User: The target is a pyridoxamine 5'-phosphate oxidase family protein from Streptomyces: MSQNDAFRSLDRQECLRLLSKVAVGRVVYTRQALPAVLPINFSLDTDASVLLCTSPDSDLVRAIDGVVVAFEADEFDAATRSGWSVVVTGRATVVTEPAEHERLSQDGPMSWMPLQEAVYVRIESEMVTGRELNGARARGNP

The starting design is a helical minibinder of 84 residues: SEEEKEEIIKILEEIAENIEKIIKLLMELLKKVAKERQEVDEETGDEEASEILHDMQEDLIAIILQLSQAQHEIKKLIEYLRNQ

Backbone model:
């Protein structure tokens, strides 16, 4: 069985719909010349950008402001060997406009850790790629 | 000297701007490769062509990320020089 029998490419709208089903993803970036992966709460804004919420002292903010990053989210069920993964590739920017910051403080992602003052990071959904695995159908054994 | 420092900063700024242009072109290429792969998957199911295009997508993403990081380091160097 080739790997393509079990995988299906997802289009942008399918990827965005799947991203809306989960609350945690991973930012992939470079920190001190080494790869770093940070699990983080996120949401999608109305323009389909990825919104992160973190503290102003976070090393993440300094590392990714103005940088193209990858953001990944997935959901897999080991029992059925099925699920999906989506990668967003785009430029990350810190939200500095006061009106946007206020809007996000009301409607945006909420950190699962208490923050006295939130900083929001937007990752443009410039490129969204994804795959779906449907392993239950691909390997049915009676 | 201050004058030599400003010349170095101008060159670094030009390099950062050129990297930005390259990143934009690579993003456009990535979009075309992703679209082509989806068409291959939907129209032919050619598994070998699909995997080649997938590998191209992965390579393009990696190239974009590395260039963006290089651009970031250049901007940090500019900032360091301005604070000297």
């Amino acid at each position: 069985m080739s790997q393509n029998d079990a995988f299906r490419s997802l289009d942008r709208q399918e990827c965005l719909r799947l991203l809306s089903k989960v609350a945690v993803g991973r930012v992939v970036y470079t920190r001190q010349a080494l790869p770093a992966v940070l699990p983080i709460n996120f949401s999608l804004d109305t323009d389909a950008s990825v919104l992160l919420c973190t503290s102003p002292d976070s090393d993440l903010v300094r590392a990714i402001d103005g940088v193209v990053v990858a953001f990944e989210a997935d959901e897999f069920d080991a029992a059925t060997r099925s699920g999906w993964s989506v990668v967003v590739t785009g430029r990350a920017t810190v939200v500095t406009e006061p009106a946007e910051h206020e809007r996000l403080s009301q409607d945006g992602p909420m950190s699962w850790m208490p923050l006295q003052e939130a900083v929001y990071v937007r990752i443009e959904s410039e490129m969204v790629t994804g795959r779906e695995l449907n392993g239950a159908r691909a390997r049915g054994n009676p | 000297s201050e004058e030599e420092k400003e010349e170095i900063i101008k060159i670094l700024e030009e390099i950062a701007e050129n990297i930005e242009k390259i990143i934009k072109l690579l993003m456009e290429l990535l979009k075309k490769v992703a679209k082509e792969r989806q068409e291959v998957d939907e129209e032919t199911g050619d598994e070998e062509a699909s995997e080649i295009l997938h590998d191209m997508q992965e390579d393009l993403i990696a190239i974009i990320l590395q260039l963006s990081q290089a651009q970031h380091e250049i901007k940090k160097l500019i900032e360091y020089l301005r604070n000297q």

Where does it sit?

Advisor: Its two helices lie across the target's strands, covering a largely hydrophobic patch around V68, V69 and M127, flanked by R91, R131 and S9. All structures and outcomes here are predictions from a model, untested by experiment. Each variant is made from, and compared with, the best design so far.

User: In the binder's second helix, H54 rests against target R131. Do you think H54Y pushes affinity up or down?

Advisor: Neither direction, the predictions suggest. Tyrosine also lies against R131, so either ring seems to serve. H54 stays.

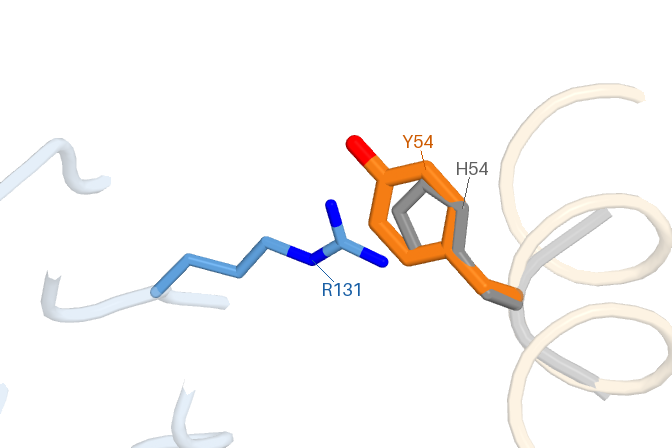
H54Y beside target R131, with the old side chain gray, the new one orange and target residues blue. These views use one predicted model apiece and draw its polar contacts as dashes; the discussion ignores those that don't recur across predictions.

User: Binder Q69, on the same helix, contacts target T30. With Q69G, is binding tightened or loosened?

Advisor: Seemingly neither, as modelled. Glycine only grazes T30, while binder H72 gains a hydrogen bond to the backbone of target R62, perhaps compensating. The mutation is not kept.

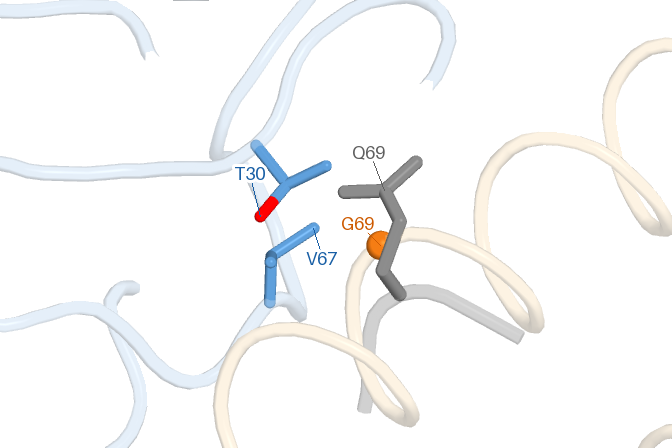
Q69G near target T30 and V67.

User: First-helix Q38 touches target D11, and second-helix E47 sits near the like-charged target D5. Which direction does affinity move with Q38E and E47R?

Advisor: Nowhere; predicted affinity stays put. E38 only brushes target S9, L10 and D11, and R47 finds no steady partner. Lost packing may offset the relief from repulsion. Neither is kept.

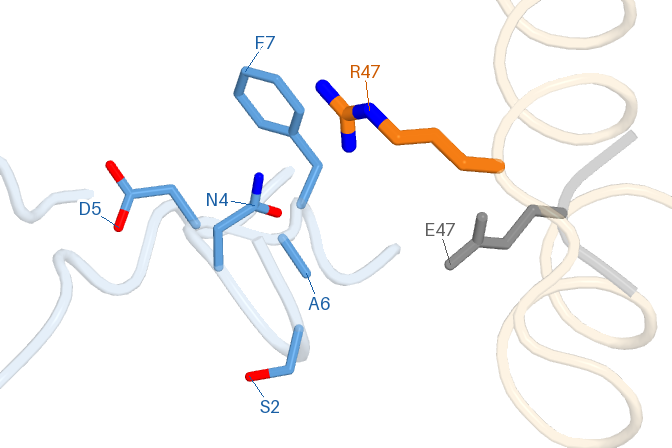
E47R near target N4, D5 and A6.

User: Second-helix L65 lies against target V68 and V69. Good or bad for binding: L65V?

Advisor: Neither good nor bad, by prediction. Valine loses V68 but keeps V69, so a smaller hydrophobic group appears sufficient. L65 stays.

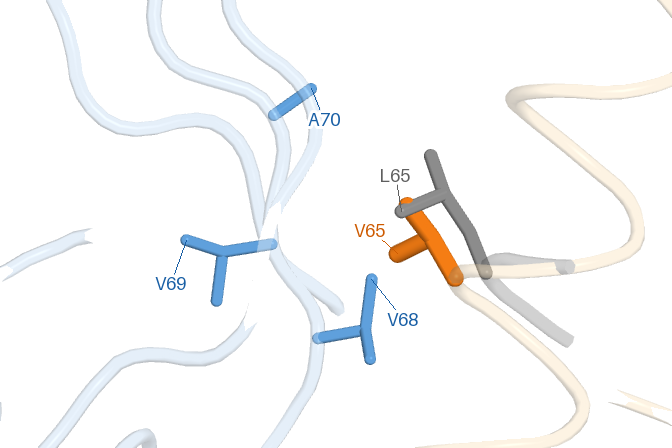
L65V beside target V68, V69 and A70.

User: Second-helix S68 nestles against target V68 and hydrogen-bonds to its backbone. Is binding diminished when S68M is combined with E47K, near target D5?

Advisor: Yes, predicted binding is greatly diminished, and the model cannot place the binder reliably. Methionine lacks the hydroxyl and may crowd the strand, though the mutations are not separated. Both are dropped.

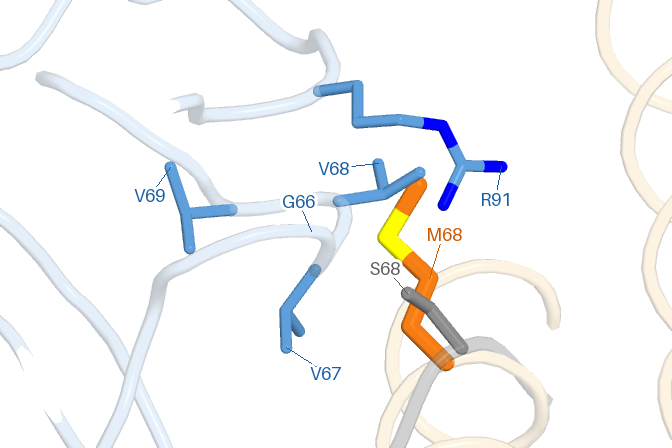
S68M, laid onto the earlier design's pose, near target V67, V68 and V69.

User: On the first helix, E20 forms a salt bridge with target R91, and I23 grazes target V68 and R91. What is your view of E20M and I23V, with L65M and S68A opposite target V68?

Advisor: Predicted affinity goes far down, with no dependable binding geometry. Removing both the salt bridge and the serine's hydrogen bond is a plausible cause. All four are dropped.

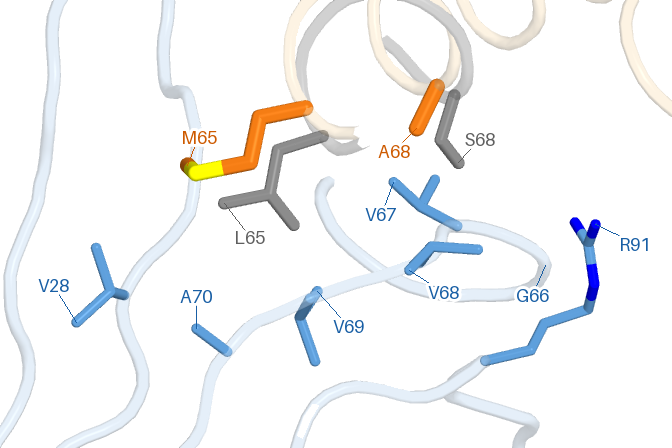
L65M and S68A, laid onto the earlier design's pose, near target V68, V69 and A70.

User: First-helix R37 hydrogen-bonds to target S9 but sits near the positive target R131. With R37L, plus Q69L opposite target T30, is binding tightened or loosened?

Advisor: Apparently neither, in the model. L37 rests on S9, and L69 on target T30 and V67. Losing the hydrogen bond may cancel any gain from removing the charge. Neither is kept.

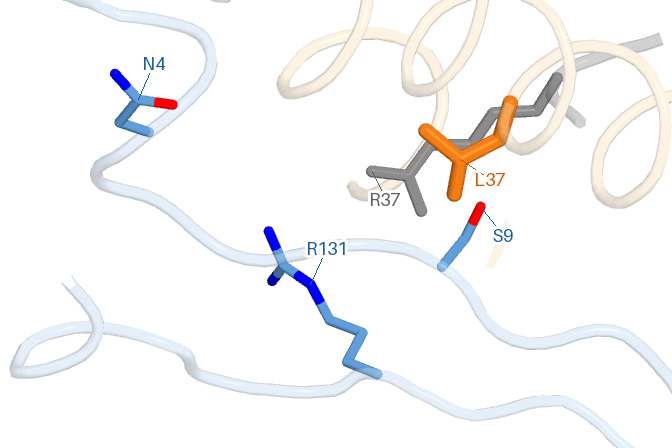
R37L near target N4, S9 and R131.

User: First-helix M27 lies on target T89 and E126. Which way does affinity move with M27R, I23Y, R37T and Q69K, the last three facing target V68, S9 and T30 respectively?

Advisor: Downward, by prediction, and the binder's placement becomes uncertain. Extra bulk at 23 or charge at 27 could disturb the packing, but no single cause is isolated. None is kept.

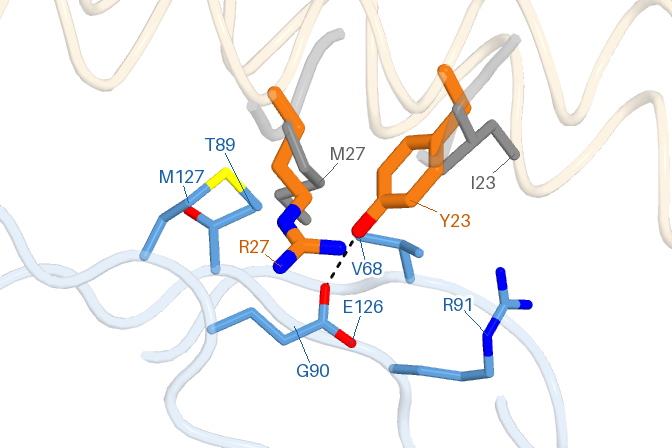
M27R and I23Y near target V68, T89, R91 and E126.

User: Second-helix H72 contacts target V67. Good or bad for binding: H72Q with E20T, S68A and Q69F, at the contacts with target R91, V68 and T30?

Advisor: Very bad, the model predicts, and no convincing pose emerges. Again the salt bridge and serine hydroxyl disappear together, which may explain it. All are dropped.

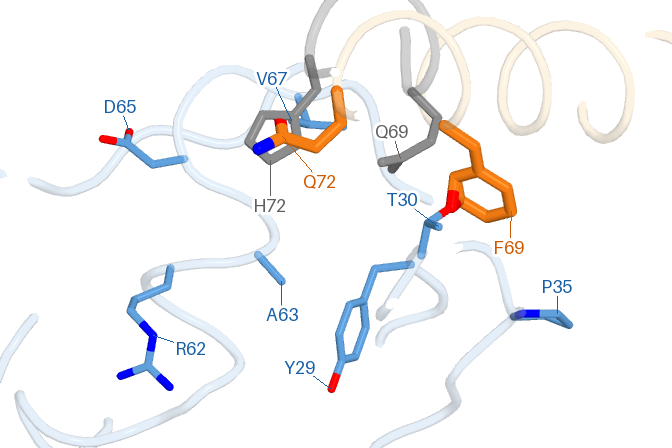
Q69F and H72Q near target T30, R62 and V67.

User: Back to binder L65, on target V68 and V69. Is binding diminished in the L65H variant?

Advisor: Yes, predicted binding is diminished, with no reliable pose. Since valine is tolerated, this hydrophobic spot probably dislikes a polar, rigid ring. L65 stays.

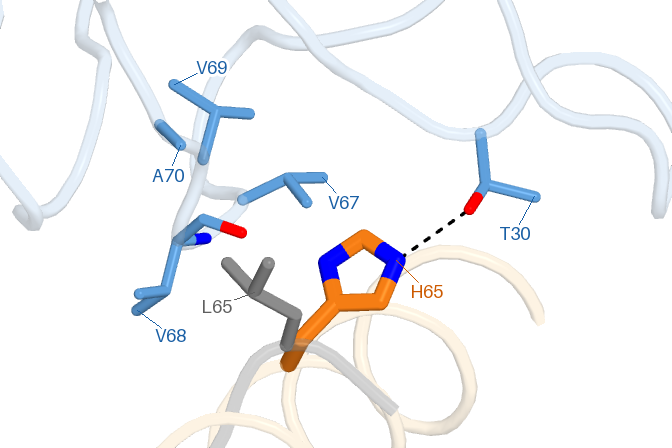
L65H near target V68, V69 and A70.

User: Binder E20 pairs with target R91. Would you say E20Y alone pushes affinity up or down?

Advisor: Down, as computed, and the pose becomes uncertain. Tyrosine cannot supply the negative charge, suggesting that the salt bridge helps position the binder. E20 stays.

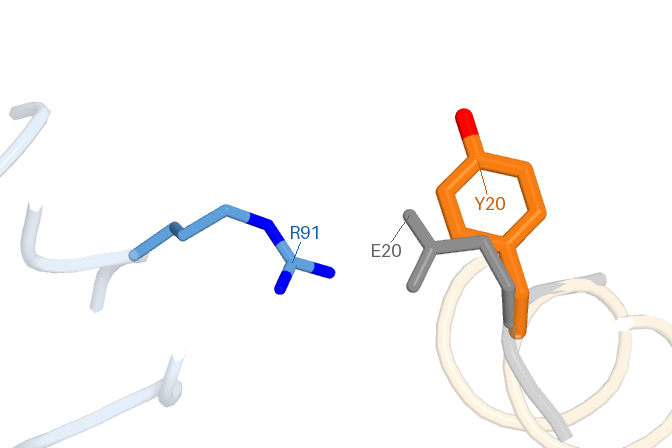
E20Y beside target R91.

User: Binder R37 bonds to target S9, close to target R131. With R37Q, is binding tightened or loosened?

Advisor: Tightened, by the look of the prediction. Q37 rests on S9; binder E47 gains contact with target D5, while binder K31 loses its salt bridge to target E126. Relief from repulsion by R131 may help, but the leucine and threonine variants also remove the charge without improving. Glutamine may fit better, or their accompanying mutations may mask a gain. This becomes the best design so far.

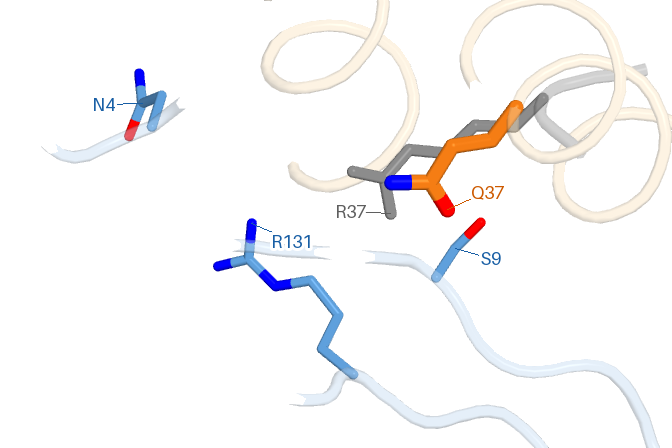
R37Q near target N4, S9 and R131.

User: Binder Q38 now hydrogen-bonds to the target's L10 backbone, and E47 to target S2 and the D5 backbone. Which direction does affinity take with Q38V and E47G, plus M27E and L65W, facing target E126 and V69?

Advisor: Sharply downward, in the model, without a trustworthy pose. Lost hydrogen bonds, a negative charge beside E126 and an oversized tryptophan could all contribute. None is kept.

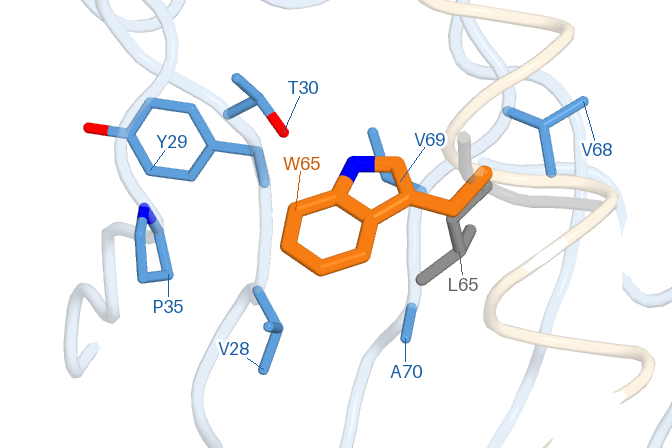
L65W near target Y29, V68 and V69.

User: First-helix K31 lies on target M127, and second-helix E51 forms a salt bridge with target R131. Good or bad: K31I and E51F, with Q69L and H72R opposite target T30 and V67?

Advisor: Very bad for predicted binding, and the placement is unresolved. Losing the R131 salt bridge is one suspect among several. All four are dropped.

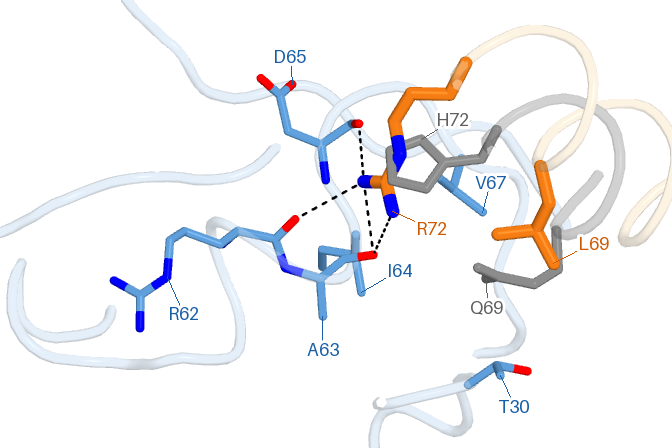
H72R and Q69L near target T30, R62 and V67.

User: Second-helix D55 has no steady target contact, while L65, Q69 and H72 touch target V68 and V69, T30, and V67 respectively. Is binding diminished with D55G, L65V, Q69G and H72K?

Advisor: No; it is predicted to be enhanced. K72 keeps the V67 contact and hydrogen-bonds to the backbones of target R62 and D65. V65 meets target Y29, V69 and A70, and G69 skims T30 and V67. G55 has no steady partner, and binder E47 loses its packing against target D5.

Smaller side chains may let the helix settle where lysine can reach those backbones. L65V and Q69G each change little alone in the starting design, but that does not prove H72K responsible. All four carry forward into the best design so far.

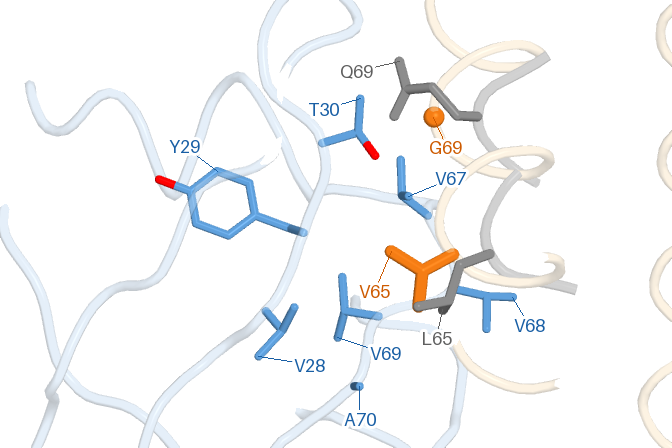
L65V and Q69G near target Y29, T30, V69 and A70.

User: On the second helix, Q57 grazes target T129 and D59 has no steady partner. Do you expect Q57I with D59T to push affinity up or down?

Advisor: Up, according to the model. I57 now sits against T129, plausibly covering its methyl group with a hydrophobic side chain. T59 still lacks a steady contact, though its contribution cannot be excluded. Both join the best design so far.

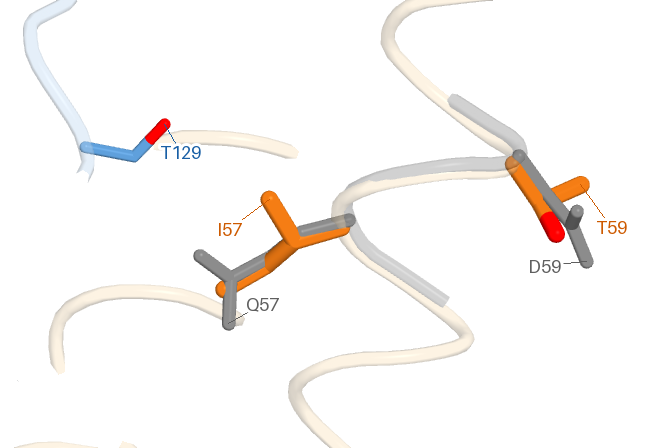
Q57I and D59T near target T129.

User: Binder E51 pairs with target R131. With E51D, is binding tightened or loosened?

Advisor: Seemingly neither, as predicted. Aspartate keeps the salt bridge, so charge probably matters more than length here. E51 stays.

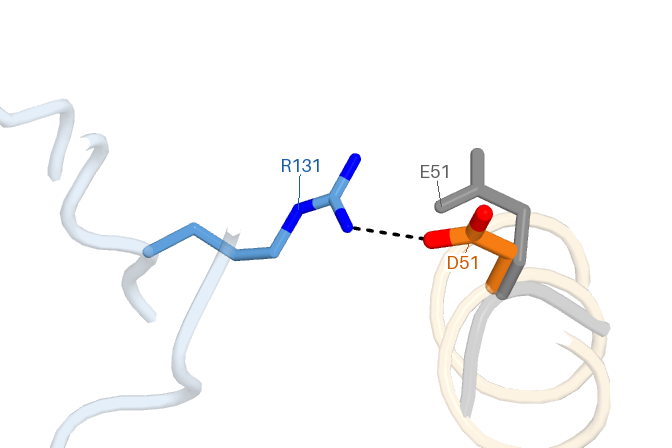
E51D beside target R131.

User: Which design is best overall, and what does this target want?

Advisor: The design carrying R37Q, D55G, Q57I, D59T, L65V, Q69G and H72K is predicted to bind far better than the start, with a confidently modelled interface: SEEEKEEIIKILEEIAENIEKIIKLLMELLKKVAKEQQEVDEETGDEEASEILHGMIETLIAIIVQLSGAQKEIKKLIEYLRNQ

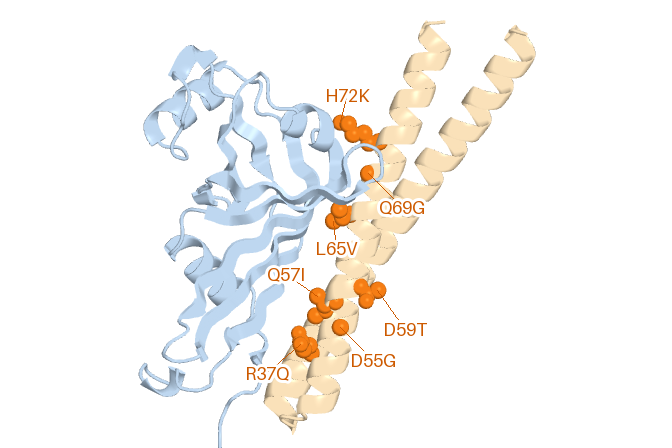
The final complex, target pale blue and binder pale orange, with side chains that differ from the start as orange spheres.

The predictions favor a hydrophobic center with modestly sized side chains. Binder M27 covers target T89 and E126, L30 and K31 cover M127, and I57, I61, I64 and V65 meet T129, V87, V68 and V69 respectively.

Around that center, they favor acids at binder 20 and 51 for target R91 and R131, a ring at 54 against R131, and glutamine at 37, with Q38 and D41 hydrogen-bonding to target S9. Serine at 68 and lysine at 72 bond to the target's backbone, while position 69 tolerates glutamine, leucine or glycine.

They disfavor tyrosine at 20 and histidine at 65. Replacing S68 or M27, removing the acid at 51, or putting tryptophan at 65 also looks best avoided, although that evidence comes only from combined mutations.